The target is a DUF4142 domain-containing protein from Sphingomonas. Its site is a mostly helical surface where small, partly greasy side chains lie among charged ones, and the binder is a helical miniprotein of 88 residues.

Target sequence: MKAFLLGATLLAAMTSTAAIADTPTPKEFVGKAGASDTFEIDSAKLMATSKNHAISAFATQMITDHAKSTRLVQSAARADHVRLSKPSLTVGQRTDLTALKAVPNGKTRDDLYVKQQKAAHDDALALMQDYAANGTARHLKMTAGKIAPVVQKHQAMLSTM

Starting binder: DDDLYDIFEEFFDLLESDGSDEDDLIKLLKKIEKKAKNPEAAIEFARDLAKIYFIFNDPDADPDFTPKQAERQAKRSFRRFIRKERRQ

Modelled complex:
């Protein structure tokens, strides 16, 4: 019985492109967006001192843009009557930060940061585009639509790095 | 004095005991970075290994990342790490 349910679940997931995660609830979206911005700001604070000027300039812009994103999401959450709580970083976000802290300023740390940033911005874009299309909280949905192009701009910057 | 694989053994032991103390993890990661022929590959493997242990101990901590995916990532980064360490 359990093996049949597991097999059927995996097949349905694959045939339905189960890689499509369910759209988060408004509370889950606020949590994920807040965690994403916190990870980006904390990473960028480490990298703002990079000896590579392209990296430090990108990091400085990440601090500014993700602080603004956090304010927009918090304002929209209040307008939608969604309770705010302190964001909780994922295991991946925590271990990525720990890795950056352990590596000295230089090319290895810069390369790790760029890899992490490409992955994090892919995830952030998927989150924002999904919520803009499928979200149930009106102000958060509209805000996700405003943030998505900013994430795409960051991805374009990362592609030249 | 420890070679790179002795440092990784200490890292595994720390993760099994309690990986929540970031300062102890950072100390070992710094040793790995200094000893590895390719520091990026070594650090990425150590990070991917830590993900396995943290997700195994708290599967709800990262709902977008399953233990199976973490294992696959760690196997890939391990193979890359070993290949880079064999090279000059």
């Amino acid at each position: 019985m359990k093996a049949f349910l597991l097999g059927a679940t995996l097949l349905a997931a694959m045939t339905s492109t189960a890689a499509i995660a369910d759209t988060p609830t408004p509370k889950e979206f606020v949590g994920k967006a807040g965690a994403s911005d916190t990870f980006e700001i904390d990473s960028a604070k480490l990298m703002a001192t990079s000896k590579n000027h392209a990296i430090s300039a990108f990091a400085t812009q990440m601090i500014t843009d993700h602080a603004k994103s956090t304010r927009l999401v918090q304002s929209a959450a209040r307008a939608d009557h969604v309770r705010l709580s302190k964001p909780s970083l994922t295991v991946g976000q925590r271990t990525d930060l720990t890795a950056l802290k352990a590596v000295p300023n230089g090319k290895t740390r810069d390369d790790l940061y760029v890899k992490q940033q490409k992955a994090a911005h892919d995830d952030a874009l998927a989150l924002m585009q999904d919520y803009a299309a499928n979200g149930t909280a009106r102000h958060l949905k509209m805000t996700a639509g405003k943030i998505a192009p900013v994430v795409q701009k960051h991805q374009a910057m990362l592609s030249t790095m | 004095d420890d070679d790179l694989y002795d440092i990784f053994e200490e890292f595994f032991d720390l993760l099994e005991s309690d990986g929540s103390d970031e300062d102890d993890l950072i100390k070992l990661l710094k040793k790995i970075e200094k000893k590895a022929k390719n520091p990026e590959a070594a650090i990425e493997f150590a990070r991917d290994l830590a993900k396995i242990y943290f997700i195994f101990n708290d599967p709800d901590a990262d709902p977008d990342f399953t233990p199976k995916q973490a294992e696959r990532q760690a196997k890939r980064s391990f193979r890359r790490f070993i290949r880079k360490e064999r090279r000059q």

At the start, binder helix 2 lies against the target from T98 to P104, while helix 3 runs from target V91 past T95 and D96 toward L112 and K115. All structures and binding outcomes here are computed predictions, not measurements. Each step makes substitutions in the best design so far, called the reference, and is compared with it.

## Step 1: R47L and F54Y

Is the R47L/F54Y variant a weaker or stronger partner for the target? Much weaker, the prediction says. On helix 3, R47 forms a salt bridge with target D96, and F54 rests on target V91 and T95. Leucine gives up the charge and tyrosine adds a hydroxyl, but no reliable pose emerges to show which matters.

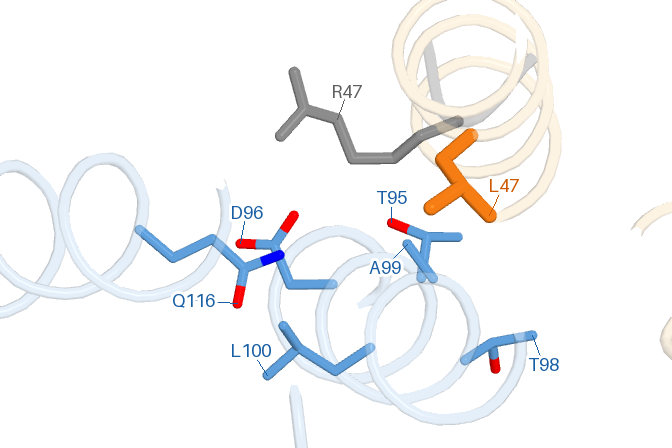
R47L overlaid on the reference pose near target T95 and D96, with the old side chain gray, the new one orange and target residues blue. Only one of the repeated predictions is pictured each time, with dashes for its possible hydrogen bonds; the description keeps to bonds found in a majority of the models.

## Step 2: E40R and R80K

What happens to affinity when E40R and R80K are introduced? Predicted affinity falls sharply. E40, on helix 3, pairs with target K115 but sits near the acidic D111, while R80, on helix 4, is also close to K115. Reversing the charge at 40 may trade one repulsion for another, though the pose is too uncertain to tell.

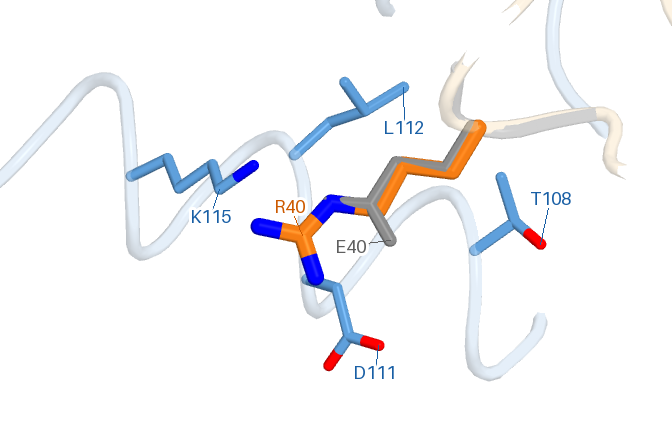
E40R overlaid on the reference pose, beside target D111, L112 and K115.

## Step 3: A50Q and A61V

Does binding drop with A50Q and A61V? Yes, modelled binding drops steeply. A50, on helix 3, only grazes target T95, and the loop residue A61 brushes target T90, V91 and R94. Both side chains grow, and glutamine may not fit so near the target helix, but the variant cannot be placed with confidence.

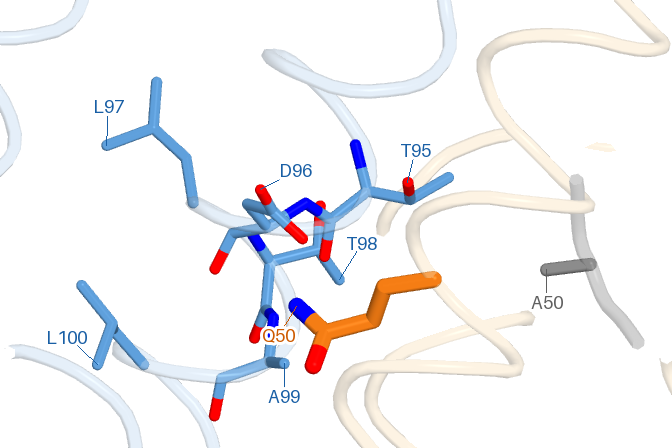
A50Q overlaid on the reference pose, near target T95, T98 and A99.

## Step 4: E22H and R47H

Is it true that E22H and R47H would impair recognition? True, and the predicted damage is large. E22, on helix 2, hydrogen-bonds to target T98 and pairs with K101, while R47 pairs with target D96. Mostly neutral histidine would be a poor stand-in for either salt bridge, which may be why no dependable pose appears.

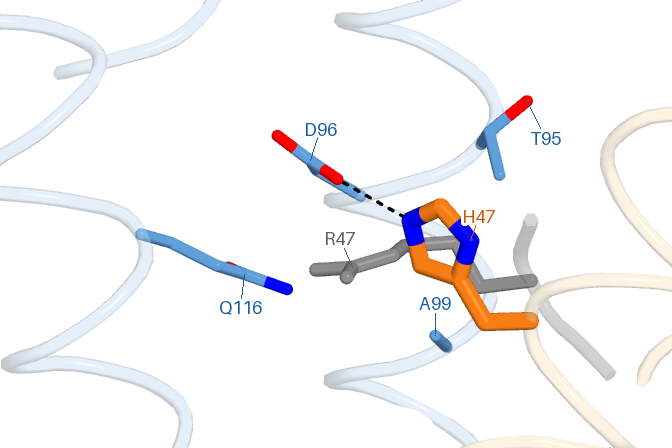
R47H with target T95, D96 and A99.

## Step 5: E40H and D62Q

Do E40H and D62Q make a weaker or stronger partner? Weaker, by the computation. H40 hydrogen-bonds to target D111 but gives up glutamate's contacts with L112 and K115. In the binder's loop, Q62 still touches target T90 and adds hydrogen bonds to the nearby target backbone. The pose shifts, however, and binder L29 leaves target T98, so the new bonds may not cover the losses.

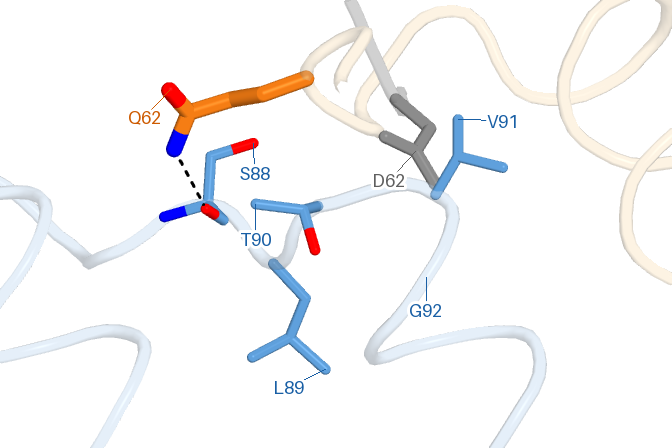
D62Q with target S88, L89, T90 and V91.

## Step 6: E40F and F54V

How does affinity respond to E40F and F54V? It is predicted to fall a long way. F40 loses the salt bridge to target K115 and finds no lasting contact in return. The smaller V54 keeps target V91 but exchanges T95 for R94 as the binder shifts. Lost charge pairing and lost bulk could both contribute.

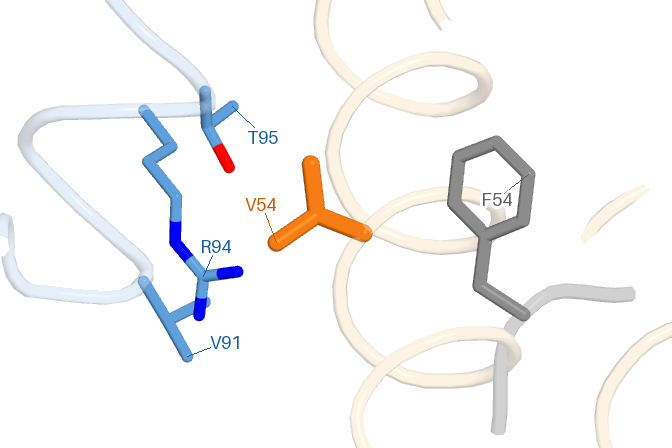
F54V near target V91, R94 and T95, with the old binder overlaid on the new pose.

## Step 7: I26D and P39R

Does binding suffer with I26D and P39R? Yes, computed binding drops. On helix 2, I26 lies against target K101 and A102, whereas D26 makes only a salt bridge to K101. Binder E22 loses its own links to target K101 and T98 in the shifted pose, suggesting that the two acids compete. On helix 3, P39 skims target T108, and R39 finds no stable partner.

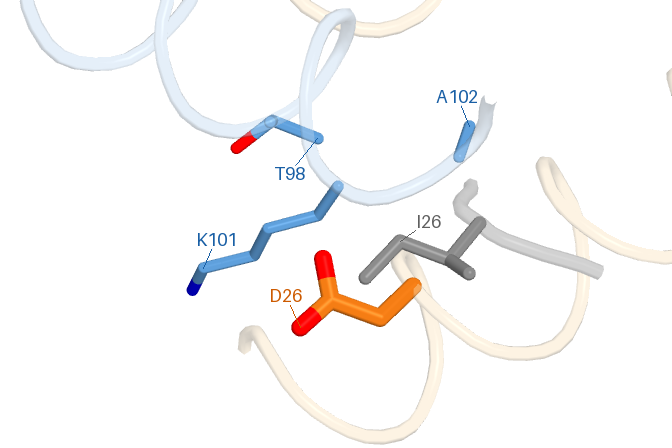
I26D with target T98, K101 and A102.

## Step 8: E22R and I43R

Would E22R and I43R impair recognition? Yes, it is predicted to be poorer, and the binder adopts a different pose. R22 pairs with target D96 in place of K101, and position 43, on helix 3, moves from target A99 and V103 to R94. Arginine plausibly suits neither original setting, one positively charged and the other nonpolar.

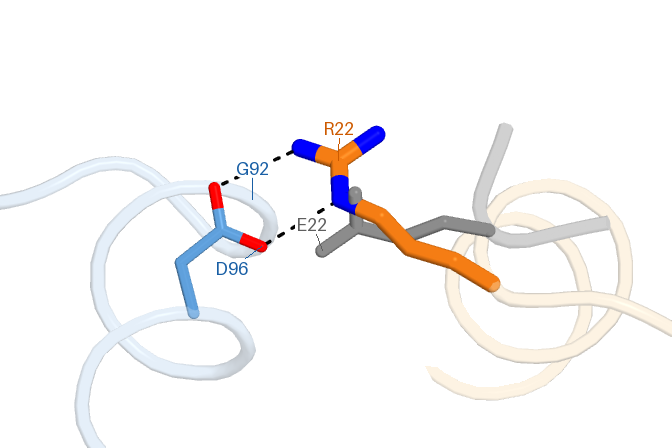
E22R near target G92 and D96, with the old binder overlaid on the new pose.

## Step 9: E44Y and F54M

Is the E44Y/F54M variant a stronger or weaker partner? Far weaker, as modelled. On helix 3, Y44 offers target K115 a hydrogen bond where glutamate makes a salt bridge and also touches L112. The flexible M54 moves from target V91 and T95 to R94 and T98. The shift reaches helix 2 as well, where E22 lets go of target T98 and K101.

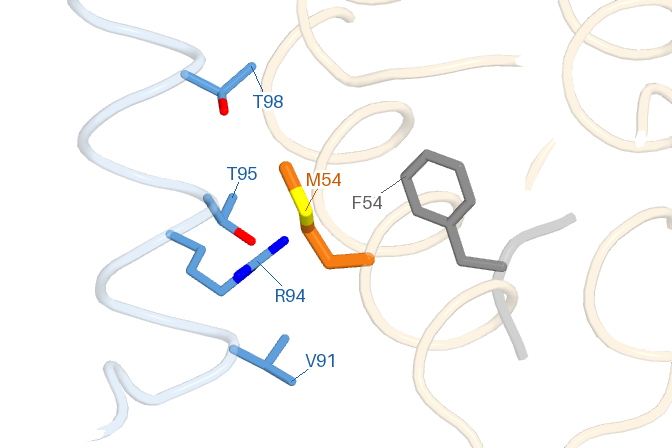
F54M among target V91, R94, T95 and T98, with the old binder overlaid on the new pose.

## Step 10: L29I and R47K

What do L29I and R47K do to affinity? Predicted affinity falls. On helix 2, I29 keeps target A102 but loses T98. K47 still lies on target T95, yet no longer bridges to D96. Positive charge alone may be insufficient without arginine's longer reach, although this pair does not isolate that effect.

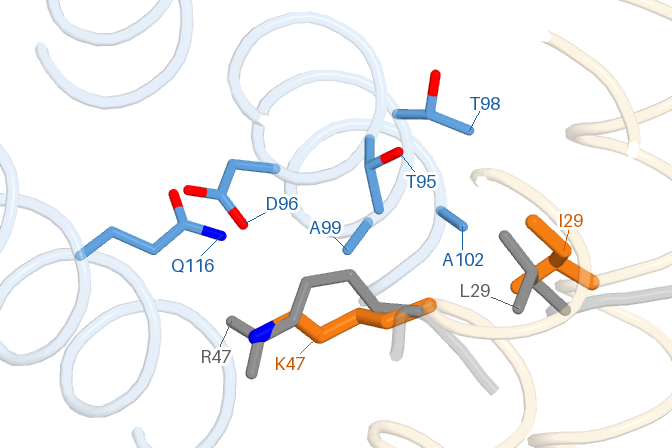
R47K and L29I with target T95, D96, T98 and A102.

## Step 11: K30F and A61V

Does binding drop with K30F and A61V? Yes, it is expected to. On helix 2, K30 touches target A102, while F30 reaches P104 instead. V61 settles against target V91, a natural nonpolar match. As the pose shifts, binder I26 also leaves target A102, so a looser hold on that alanine may be the cost.

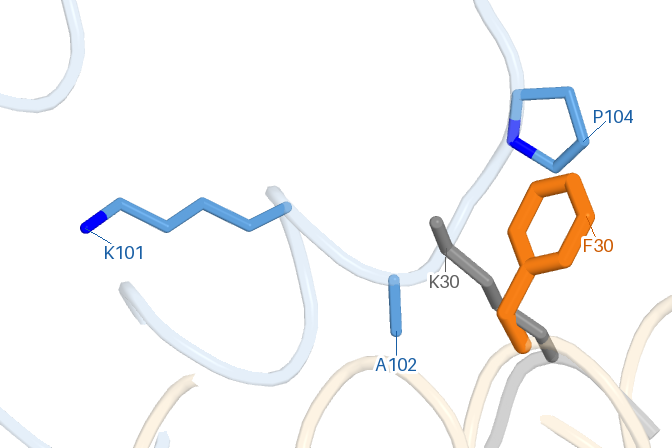
K30F with target K101, A102 and P104.

## Step 12: L29Y and E44W

Is it true that L29Y and E44W would hurt recognition? True, and severely so in the prediction. Y29 trades target T98 for V103 while keeping A102. W44 leans on target K115 but cannot form a salt bridge. The two large rings may displace the binder, whose R47 no longer nestles against target D96.

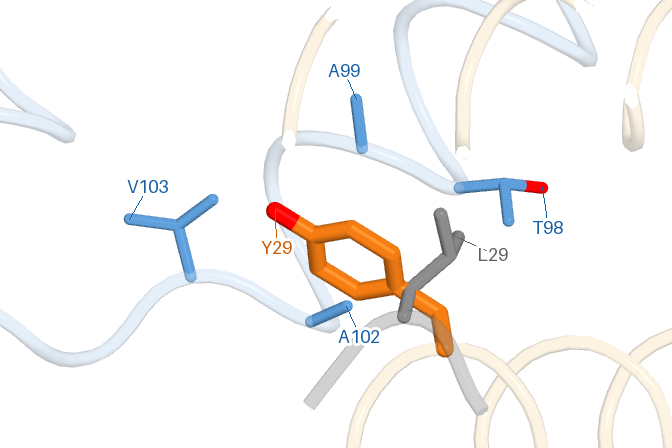
L29Y with target T98, A102 and V103.

## Step 13: K51R and A61V

Do K51R and A61V make a weaker or stronger partner? Stronger, the prediction says. On helix 3, K51 rests on target V91 and T95, which R51 only brushes, while V61 makes firmer contact with V91 than alanine does. The pose shifts, bringing binder L25, A50 and F54 against target T98, T95 and R94 respectively, at the expense of some helix 2 contacts.

Since A61V also appears in the losing steps 3 and 11, and step 11 shares several of these contacts, the contacts do not fully explain the gain. Both substitutions carry forward in the new reference.

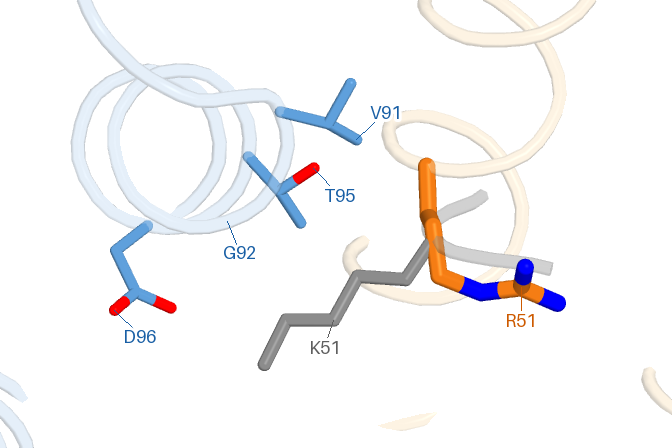
K51R with target V91, T95 and D96.

## Step 14: E33M and N57K

What happens to affinity when E33M and N57K are added? Predicted affinity rises. Position 33, on helix 2, touches target V103 before and after, but methionine gives that valine a nonpolar neighbor in place of an acid. Position 57, on helix 3, has no persistent target contact either way. The better match to V103 is a plausible cause, though lysine's added charge could also matter. Both substitutions join the reference.

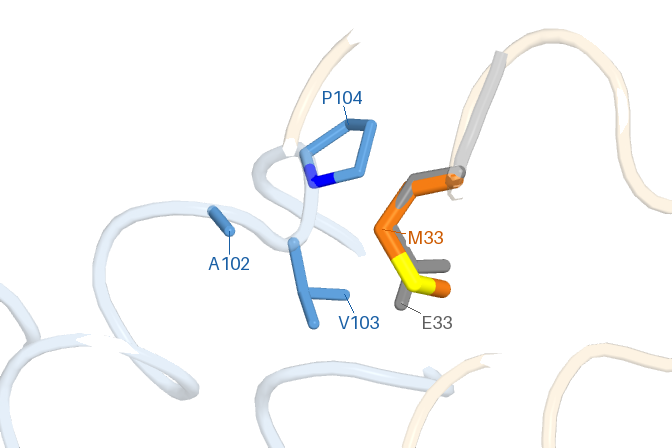
E33M with target A102, V103 and P104.

## Step 15: I26D and M33Y

Does binding drop with I26D and M33Y? Yes, modelled binding drops heavily. Y33 keeps target V103 and adds P104, while D26 replaces nonpolar contact with target K101 by a salt bridge. As in step 7, binder E22 loses its hydrogen bond to target T98, hinting that an acid at 26 unsettles its neighbor.

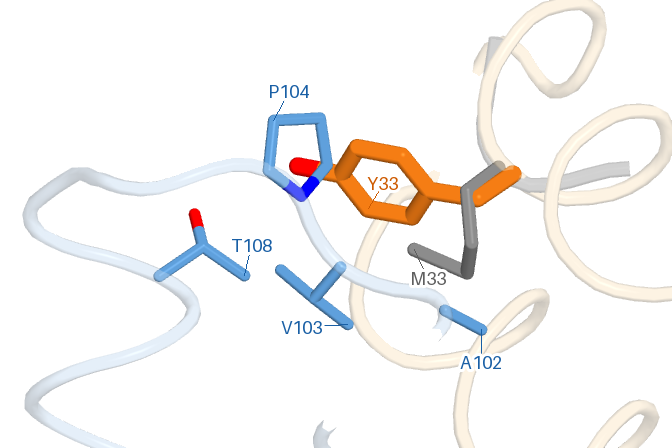
M33Y with target V103, P104 and T108.

## Step 16: L29W and A50K

Would L29W and A50K impair recognition? Yes, greatly, according to the computation. In the reference, L29 meets target A102 and A50 fits against target T95 and T98. Both replacements are much larger and may hold the helices apart, but there is no trustworthy pose to confirm it.

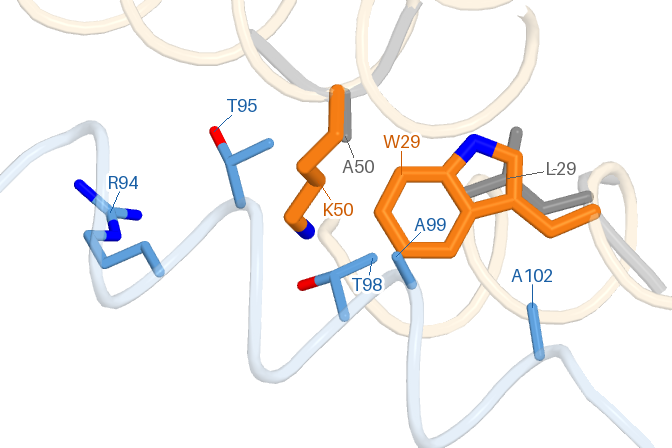
A50K and L29W overlaid on the reference pose, near target T95, T98 and A102.

## Step 17: I26W and I55S

Is the I26W/I55S variant a weaker or stronger partner? Weaker, as predicted. W26 keeps target K101, hydrogen-bonds to its backbone and adds A102. On helix 3, however, the small, polar S55 scarcely reaches target V91, which isoleucine covers. Binder K30 and A50 also lose target A102 and T98 respectively, and these losses may outweigh tryptophan's new contacts.

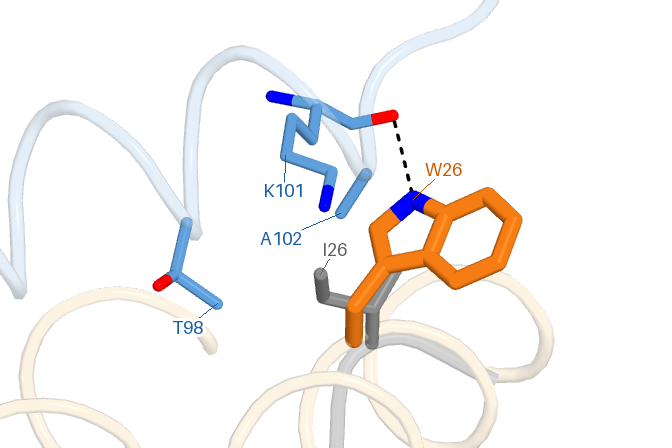
I26W with target T98, K101 and A102.

## Step 18: A50E and F54H

How does affinity change with A50E and F54H? Computed affinity plunges. A50 and F54 together cover target T95 and T98, with F54 also reaching R94. A charge in that tight space and a smaller, more polar ring would plausibly spoil the fit, though no convincing pose is available to check.

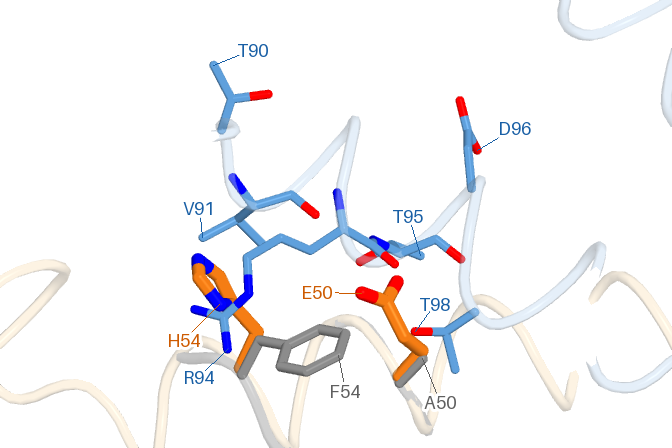
A50E and F54H overlaid on the reference pose, near target R94, T95 and T98.

## What this target wants

The best design comes from step 14. It carries E33M, K51R, N57K and A61V, and is predicted to bind far better than the starting binder.

Final binder: DDDLYDIFEEFFDLLESDGSDEDDLIKLLKKIMKKAKNPEAAIEFARDLARIYFIFKDPDVDPDFTPKQAERQAKRSFRRFIRKERRQ

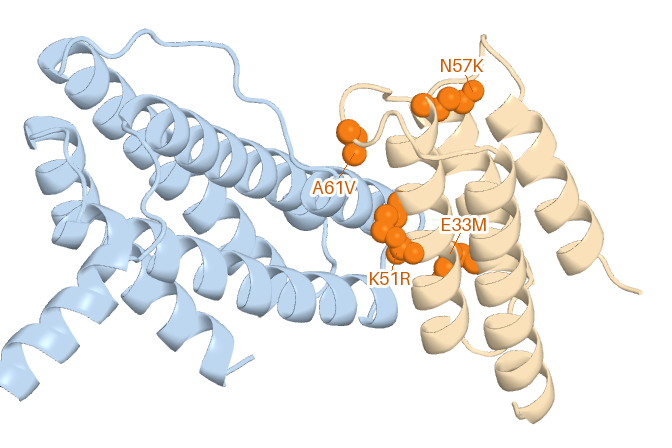
The final complex, with the target pale blue, the binder pale orange and the side chains that differ from the start as orange spheres.

The predictions favor a close, largely nonpolar fit along the target helix, secured by two salt bridges: binder E22 to target K101, with a hydrogen bond to T98, and binder R47 to target D96. Every variant that replaces either residue fares worse, even the one with lysine at 47.

On binder helix 2, the favored design sets the greasy L25, I26, L29 and M33 against target T98, K101, A102 and V103 respectively, with K30 also on A102. On helix 3, it keeps a nonpolar I43 against target V103 and L112, a small A50 against T95 and T98, and the F54 ring across R94, T95 and T98. The branched binder residues I55 and V61 cover target V91.

The predictions disfavor variants with long polar side chains at binder position 50, aromatic rings at 29, aspartate at 26, or replacements for E40, E44 or F54. Because the substitutions come in pairs, each of these preferences is an inference. Across the steps, a new hydrogen bond or salt bridge is no guarantee of better predicted binding when existing contacts are lost along the way.